The target was the HTH-type transcriptional regulator PuuR from Escherichia coli.

Target sequence: MSDEGLAPGKRLSEIRQQQGLSQRRAAELSGLTHSAISTIEQDKVSPAISTLQKLLKVYGLSLSEFFSEPEKPDEPQVVINQDDLIEMGSQGVSMKLVHNGNPNRTLAMIFETYQPGTTTGERIKHQGEEIGTVLEGEIVLTINGQDYHLVAGQSYAINTGIPHSFSNTSAGICRIISAHTPTTF

Starting nanobody, numbered sequentially along the chain: QVQLVESGGGLVQPGGSLRLSCVASGFNPDTYPVLAMGWFRQAPGKEREGLSLINFLRGGKTSYSDSVKGRFTISRDNAKNTVYLQMNSLKPEDTAVYYCVALLRYGTTPNRYWGQGTQVTVSS

The predicted pose of the binder on its target:
């Protein structure tokens, strides 16, 4: 979404005003010029990602927070549809996060899809737990160098503070649903 | 750098056979052991499709896509990091560039490596 913020200037102006900042003060804090802020807020230019990040840092927002629907209710969603899932994976490993909009959530659930011959690579997290179930296909779970082969219908429970990886060594797709705590997403 | 060298491609008549081979090298197997090797193919205008993989764990479990099951056989040399694809009962639709793939257990990005491909053409 290069400009899914169809007119991001209006939203940037609203956020600035909600924080009580003049364009001049926002320029001073962000390291941009007053004219650059004015031009961006009027949607006369599309700012570079780096420029937008400088400005959003002053407002205490991330890029993802800024591009979320600004009119969405603060209340958490109860029903989370496929369109609401947040893709975090790459390189043949899809990881779609279930997120209900609550910044204080303690659980994360992920729909994982592994194309043939793919791997997460080795991962280590701070002390935490992950459980999951293979819904389709097969996966090799490696924990501290020890391999476990799981097929559809089998589940796992691991301490994520120990080096681990998931690898699809088969010619078919593998699908896993997993839950994680604490949240790091 | 990791290198995969394929061989054995060529022109063959329908119903014929070919045997592809692939040797993987250029890595430290003690630090980054090969987890699996296998074969993908790409026909003109189509996406790259997984055909068969063999993992290097517990006796080398094999896996096949439905499109080749029963006709293609993957195997490995008892010497590490070499795999073969025996292709029997070849059909014109098997015409494609065949790529060897190696998946390393751990390592830097990327940890999936491809060969340069070998052409297989099945025609009268």
């Amino acid at each position: 979404m290069s400009d899914e913020g169809l007119a991001p200037g209006k939203r940037l102006s609203e956020i600035r005003q909600q924080q009580g900042l003049s364009q001049r003060r926002a320029a001073e804090l962000s390291g941009l010029t007053h004219s650059a802020i004015s031009t961006i807020e009027q949607d006369k230019v599309s700012p570079a990602i780096s420029t937008l990040q400088k400005l959003l840092k002053v407002y205490g927002l991330s890029l993802s927070e800024f591009f979320s629907e600004p009119e969405k209710p603060d209340e958490p969603q109860v029903v989370i549809n496929q369109d609401d899932l947040i893709e975090m994976g790459s390189q043949g490993v899809s990881m779609k996060l279930v997120h209900n909009g609550n910044p204080n959530r303690t659980l994360a659930m992920i729909f994982e899809t592994y194309q043939p011959g793919t791997t997460t690579g080795e991962r280590i997290k701070h002390q935490g737990e992950e459980i999951g179930t293979v819904l389709e296909g097969e996966i090799v779970l490696t924990i501290n160098g020890q391999d476990y082969h799981l097929v559809a219908g089998q589940s796992y429970a691991i301490n994520t503070g120990i080096p681990h990886s998931f690898s699809n060594t088969s010619a078919g797709i593998c699908r896993i649903i997993s839950a994680h705590t604490p949240t790091t997403f | 750098q990791v290198q995969l060298v394929e061989s054995g491609g060529g022109l063959v008549q329908p119903g014929g056979s070919l045997r592809l081979s692939c040797v993987a090298s250029g890595f430290n197997p003690d630090t980054y052991p090969v987890l699996a090797m296998g074969w993908f193919r790409q026909a003109p205008g189509k996406e790259r499709e997984g055909l068969s993989l063999i993992n290097f764990l517990r006796g080398g479990k094999t896996s096949y896509s439905d499109s080749v099951k029963g006709r293609f056989t993957i195997s490995r040399d008892n010497a590490k990091n070499t795999v073969y694809l025996q292709m029997n009962s070849l059909k014109p639709e098997d015409t494609a560039v065949y790529y060897c793939v190696a998946l390393l257990r751990y390592g830097t990005t990327p940890n999936r490596y491809w060969g340069q491909g070998t052409q297989v053409t099945v025609s009268s």

All structures and outcomes here came from comparing computed predictions, and none was measured.

## Candidate 1

According to the prediction, L57→N in CDR2 with L103→H and N111→V in CDR3 made the binder far worse at holding the target. L57 had rested against target V140 and D147, L103 had covered target G117 and T118, and N111 had only grazed the surface. The variant could not be placed reliably, so blaming the loss of the nonpolar leucines was only an inference. The starting design remained the template.

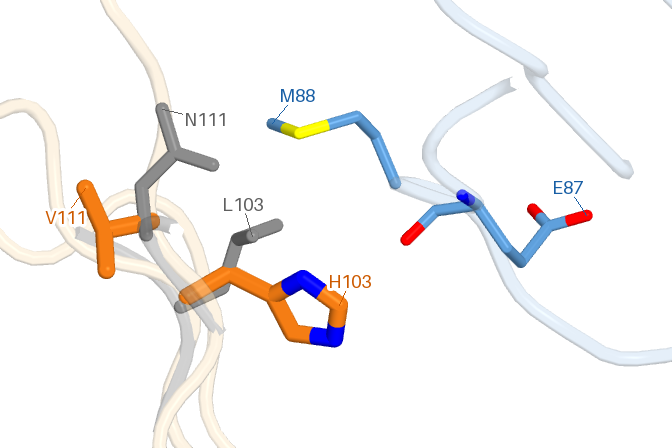
L103→H and N111→V near target E87 and M88, with the old binder laid onto the new pose (old side chains gray, new ones orange, target residues blue). Here and below, any dashes link polar atoms that lie close in one sampled model; the text follows the consensus of the predictions, so the two can differ.

## Candidate 2

With R58→D and K61→R in CDR2, the binder appeared in the model to bind far more tightly. R58 had lacked a steady partner, whereas D58 brushed target H149. K61 had formed a salt bridge with target E138 and leaned on H149; R61 kept that packing and traded the bridge for a hydrogen bond to the histidine. Binder L103 also reached target T169. The broad guanidinium group may have suited H149, or the loop may have benefited from less positive charge. Both substitutions entered the template.

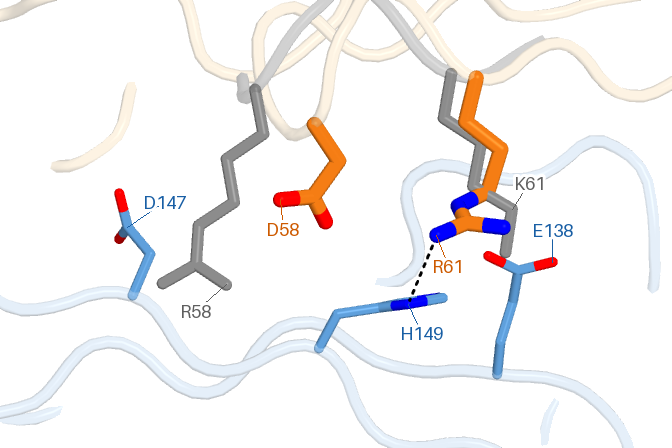
K61→R and R58→D with target E138, D147 and H149.

## Candidate 3

Carrying D30→S in CDR1 with T108→S and P110→V in CDR3, the binder was expected to outbind the template. None of the old residues had made steady contact, and neither did S30. S108, however, settled against target P163, hydrogen-bonded to the backbone of target N144, G145 and P163, and used its own backbone to bond to target S165. V110 met target T119, while binder R105 gained a bond to the target G145 backbone and binder T109 reached target E122. A smaller hydroxyl residue and release from proline's constraint probably let CDR3 lie closer. All three were carried forward.

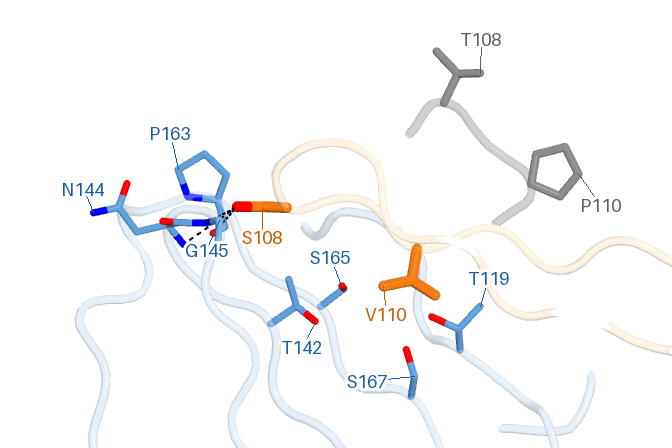
T108→S and P110→V with target T119, N144, G145, P163 and S165, the old binder overlaid on the new pose.

## Candidate 4

Predicted affinity for the variant with N55→S and F56→Y in CDR2 went up slightly. Serine hydrogen-bonded to target T169 just as asparagine had, and neither aromatic residue at 56 touched the target steadily. The only addition was binder L57 packing against target H149, which suggested a small adjustment of the loop. This candidate became the template.

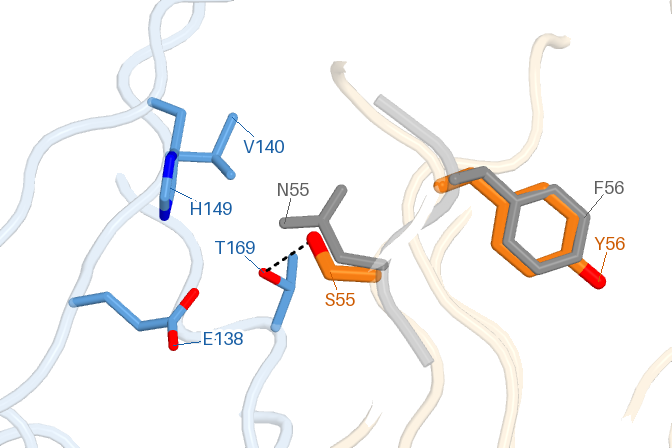
N55→S and F56→Y with target E138, V140, H149 and T169.

## Candidate 5

With A36→Q, R61→Q and R105→H in place, one in each CDR, the modelled binder plausibly bound far worse. In the template, A36 sat against target T169, R61 now bridged to target E138 as well as bonding to H149, and R105 paired with target D147. No trustworthy pose emerged. Removing positive partners from both carboxylates could have been responsible, as could crowding at 36. The template was kept.

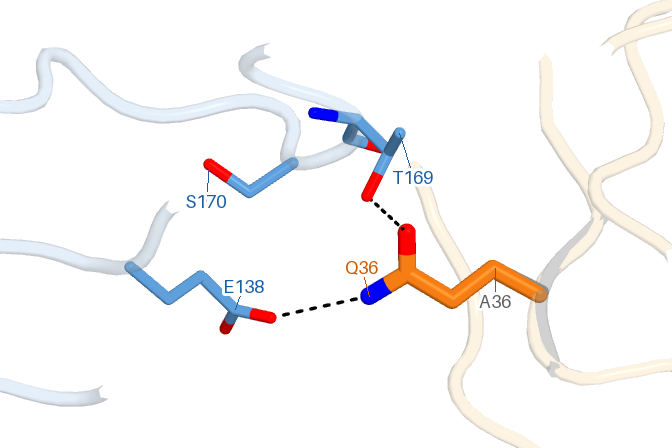
A36→Q with target E138, T169 and S170, the old binder overlaid on the new pose.

## Candidate 6

The prediction was that D58→L, R61→K and S108→T made the binder worse at holding the target. L58 packed against target H149, but binder L57 and K61 lost touch with that ring, leaving the lysine only its bridge to target E138. T108 bonded to target E122 instead of the backbone of target N144, G145 and P163. Threonine's extra methyl may have turned the hydroxyl away, though the three effects could not be separated. None was retained.

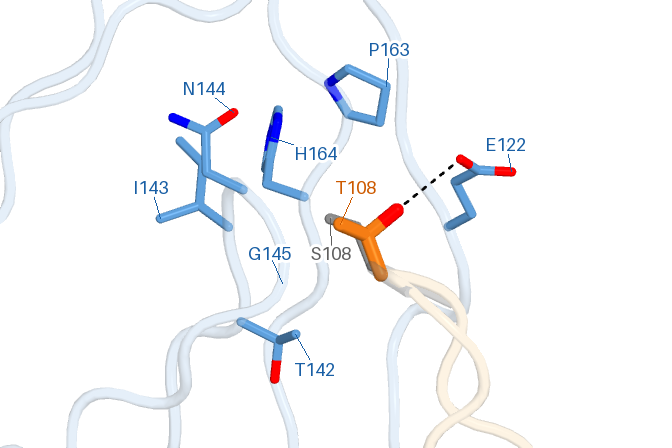
S108→T with target E122, I143, N144, G145 and P163.

## Candidate 7

When L57→V, D58→R and R61→K were included, the binder was predicted to track the template closely. V57 lay against target V140 and D147, where leucine had spanned D147, Y148 and H149. K61 lost steady contact, but R58 took over the bridge to target E138 and the bond to H149. An arginine could apparently serve this patch from either position. The template stood.

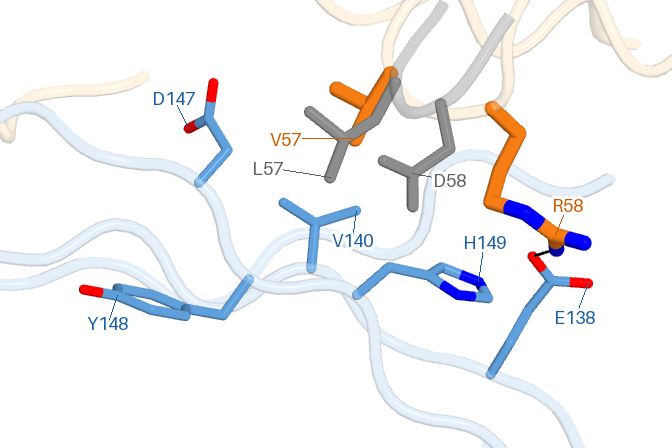
L57→V and D58→R with target E138, V140, D147 and H149.

## Candidate 8

Computed affinity for the M37→R, L57→V and R112→E variant fell sharply. M37 in CDR1 had made no steady contact, L57 had lain along the target's D147 to H149 strand, and R112 in CDR3 had hydrogen-bonded to the target G117 backbone. A glutamate side chain cannot donate such a bond, but the new pose was too uncertain to assign a cause. The substitutions were dropped.

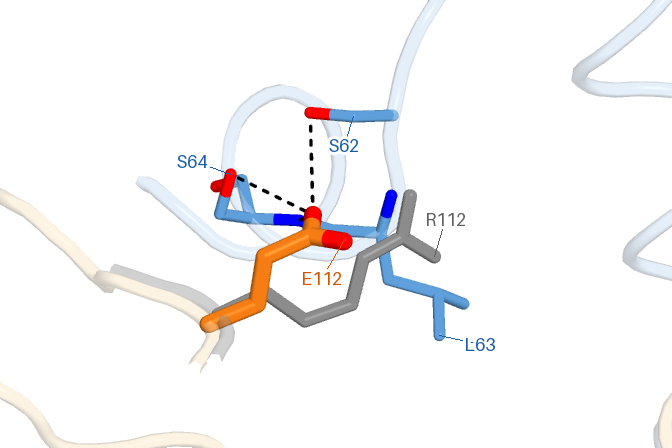
R112→E near target S62, L63 and S64, the old binder overlaid on the new pose.

## Candidate 9

With L57→K and V110→T in place, weaker binding was the predicted result. K57 only skimmed target D147, giving up leucine's packing along the strand. T110 kept target T119 but lost S165, and binder S55 lost its bond to target T169. Both sites seemed better served by nonpolar side chains, although either could have carried the cost. The template was unchanged.

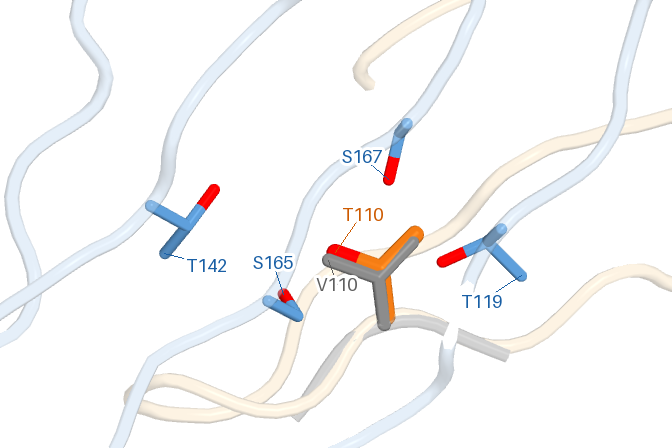
V110→T with target T119, T142, S165 and S167.

## Candidate 10

By the prediction, S55→N and R112→Q weakened the binder's hold. N55 still bonded to target T169 and Q112 to the target G117 backbone, so the direct contacts explained little. The losses lay elsewhere: binder L57 left target H149, binder R61 lost its bond to that histidine, and binder R105 lost its bond to target G145. The effect was presumably indirect, and neither substitution was kept.

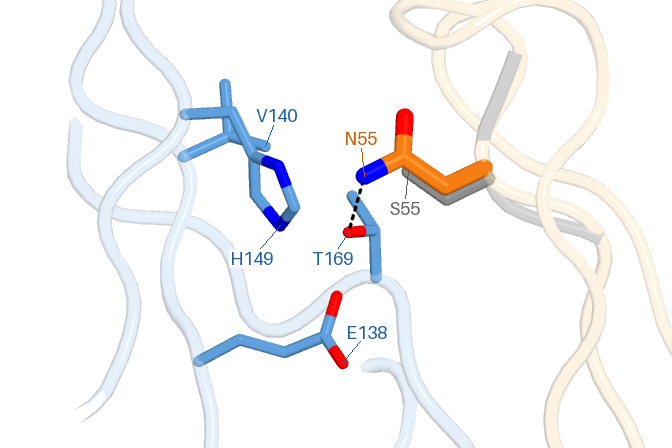
S55→N with target E138, V140, H149 and T169.

## Candidate 11

Carrying L35→I in CDR1 along with R61→K and S108→T, the binder was expected to fall far short of the template. L35 had lightly touched target V140, T142, D147, S167 and T169, whereas I35 packed only against T169. K61 again lost target H149, T108 lacked serine's bonds to the target backbone, and binder S55 and R105 also lost hydrogen bonds. Branching close to the main chain at 35 may have disturbed how the neighbouring loops sat. The template stayed.

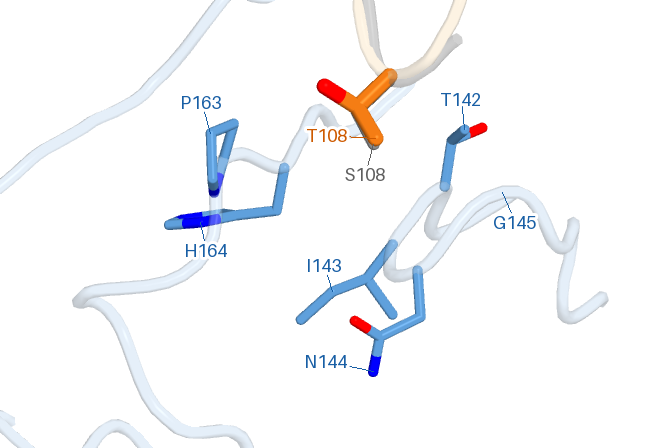
S108→T with target I143, N144, G145 and P163.

## Candidate 12

Predicted affinity for the L57→H and R105→E variant went down. H57 preserved leucine's packing and added a bond to the target D147 backbone. E105, by contrast, put a negative charge beside target D147, where arginine had made a salt bridge, and gave up target T142 and G145. Binder S55 and S108 lost bonds too. Repulsion seemed the likelier cause, and the pair was discarded.

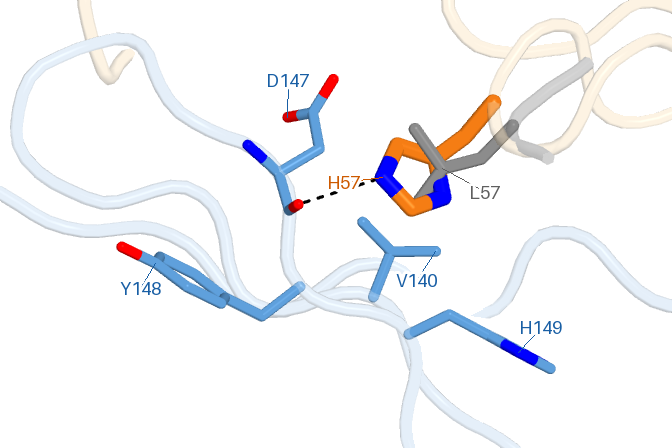
L57→H with target V140, D147, Y148 and H149.

## Candidate 13

With L57→V and D58→R, the modelled binder appeared to bind about as tightly as the template. V57 again shifted to target V140 and D147, while R58, with R61 still present, merely brushed target H149. R61 lost H149 and its salt bridge but still lay against target E138, and the backbone of binder G59 bonded to H149. These exchanges apparently balanced, and the template was retained.

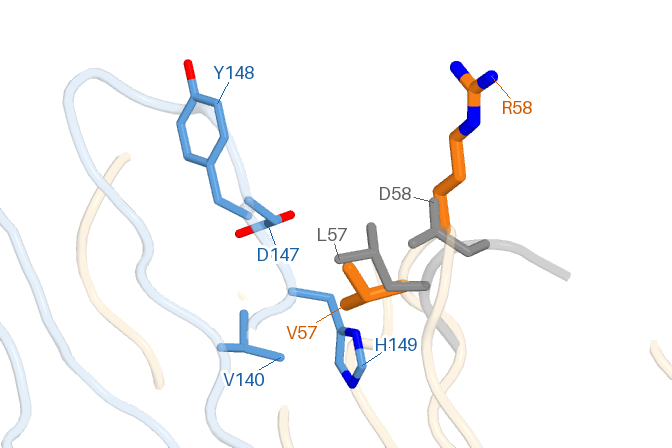
L57→V and D58→R with target V140, D147, Y148 and H149.

## Candidate 14

With S55→D, R61→K and S108→T in place, the binder was computed to bind worse. D55 bonded to target H149 as well as T169, but brought its carboxylate close to target E138. K61 kept only its salt bridge, and T108 again exchanged serine's bonds to the target backbone for target E122. The extra bond at 55 evidently did not offset the other changes, and none was adopted.

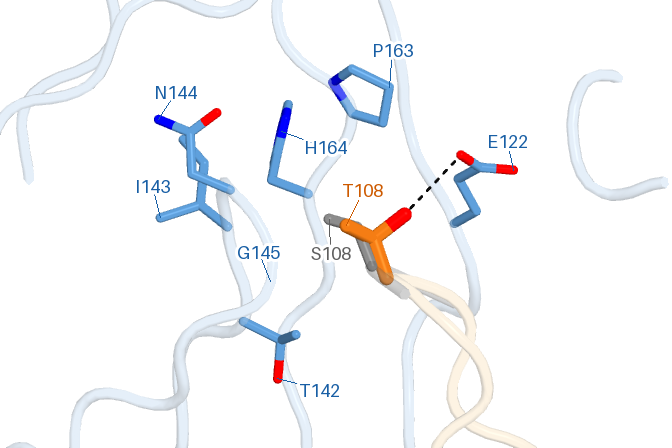
S108→T with target E122, N144, G145 and P163.

## Candidate 15

According to the prediction, L103→T and V110→Q in CDR3 loosened the binder's hold. T103 bonded to the target G117 backbone and reached T119 but lost T169. Q110 abandoned valine's seat on target T119 and S165 and just grazed target Q91. The whole pose shifted, and binder R61 lost its bridge to target E138. The nonpolar pair may have helped keep the binder in register, and the template kept both.

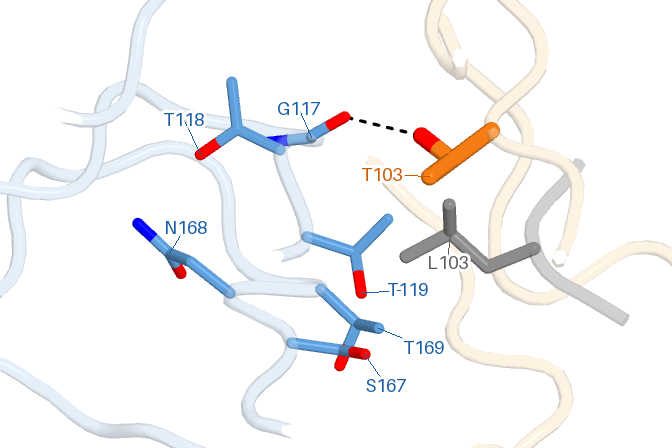
L103→T with target G117, T118, T119 and T169.

## Candidate 16

When L35→H and S108→L were included, the binder was predicted to underperform the template by a wide margin. H35 replaced leucine's light contacts with packing and a bond to target D147. L108 touched target N144 and P163 but had no hydroxyl to offer their backbone. Binder E47 came near target D3 and E4, and binder D58 near target E138, all like-charge encounters, while binder F40, S55 and L57 lost contacts. The added bulk may have unsettled the whole interface. Neither substitution went forward.

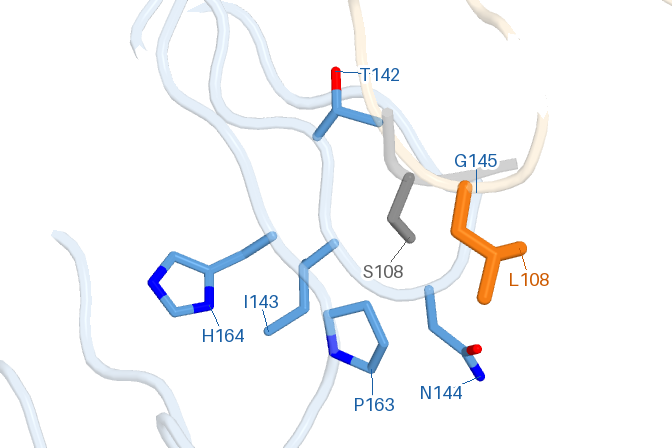
S108→L with target N144, G145, P163 and H164.

## Candidate 17

Modelled affinity for the R61→K and S108→T variant declined. K61 held target E138 without H149, and T108 bonded to target E122 rather than the backbone around target G145. Since lysine at 61 had made little difference between candidates 7 and 13, albeit beside R58, threonine was the stronger suspect. This pair could also account for candidates 6 and 14, while the larger drop in candidate 11 implicated L35→I. The template stood.

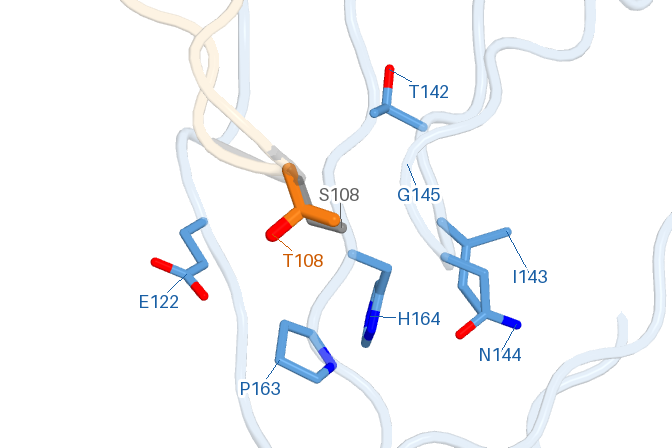
S108→T with target E122, T142, I143 and P163.

## Candidate 18

With M37→R and L57→V, the binder appeared in the prediction to bind about as tightly as the template, which was kept. R37, like methionine, had no steady partner, and V57 again took target V140 and D147 in place of leucine's longer reach. Candidate 8 had differed only by R112→E, so in this background that charge reversal accounted for the large predicted loss.

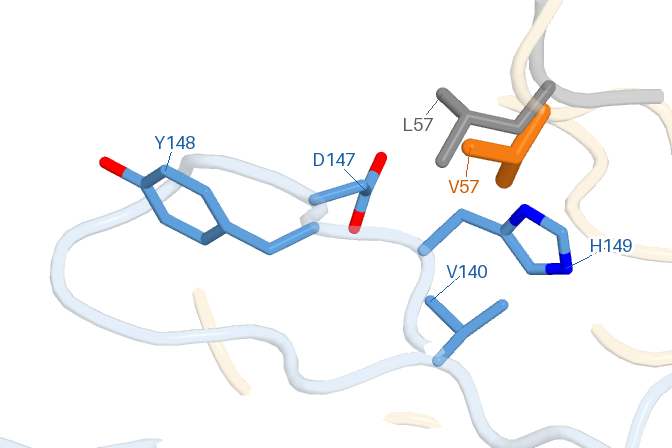
L57→V with target V140, D147, Y148 and H149.

## What the predictions favored

The best design was candidate 4, predicted to bind far better than the start and with a confidently modelled interface. It carried D30→S, N55→S, F56→Y, R58→D, K61→R, T108→S and P110→V.

Final sequence: QVQLVESGGGLVQPGGSLRLSCVASGFNPSTYPVLAMGWFRQAPGKEREGLSLISYLDGGRTSYSDSVKGRFTISRDNAKNTVYLQMNSLKPEDTAVYYCVALLRYGSTVNRYWGQGTQVTVSS

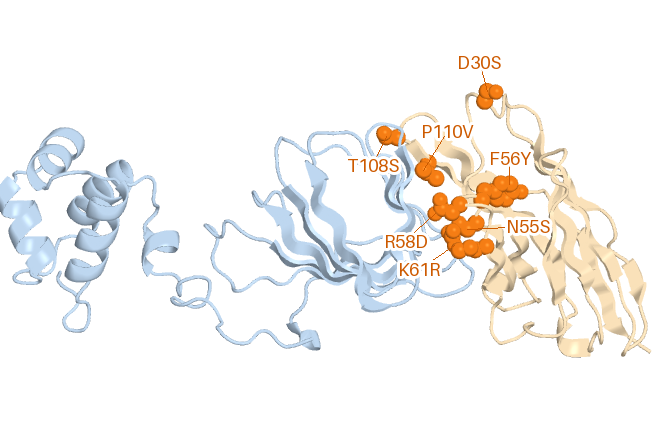
The whole final complex, target pale blue and binder pale orange, with side chains that differ from the start as orange spheres.

In CDR3, the predictions favored a small hydroxyl residue, S108, against the backbone of target N144, G145 and P163. They also favored arginine at 105 opposite target D147, arginine at 112 bonding to target G117, and nonpolar L103 and V110 over target G117, T169, T119 and S165.

In CDR2, they favored serine at 55 for target T169, leucine or valine at 57 beside target D147, and an arginine within reach of target E138 and H149. Binder A36, F40, L53 and S63 completed the interface at target P116 and T169 to A171.

Most of these preferences were inferred from grouped substitutions. With that caution, the predictions argued against acidic residues at 105 or 112, threonine or leucine at 108, isoleucine or histidine at 35, and polar replacements at 103 and 110.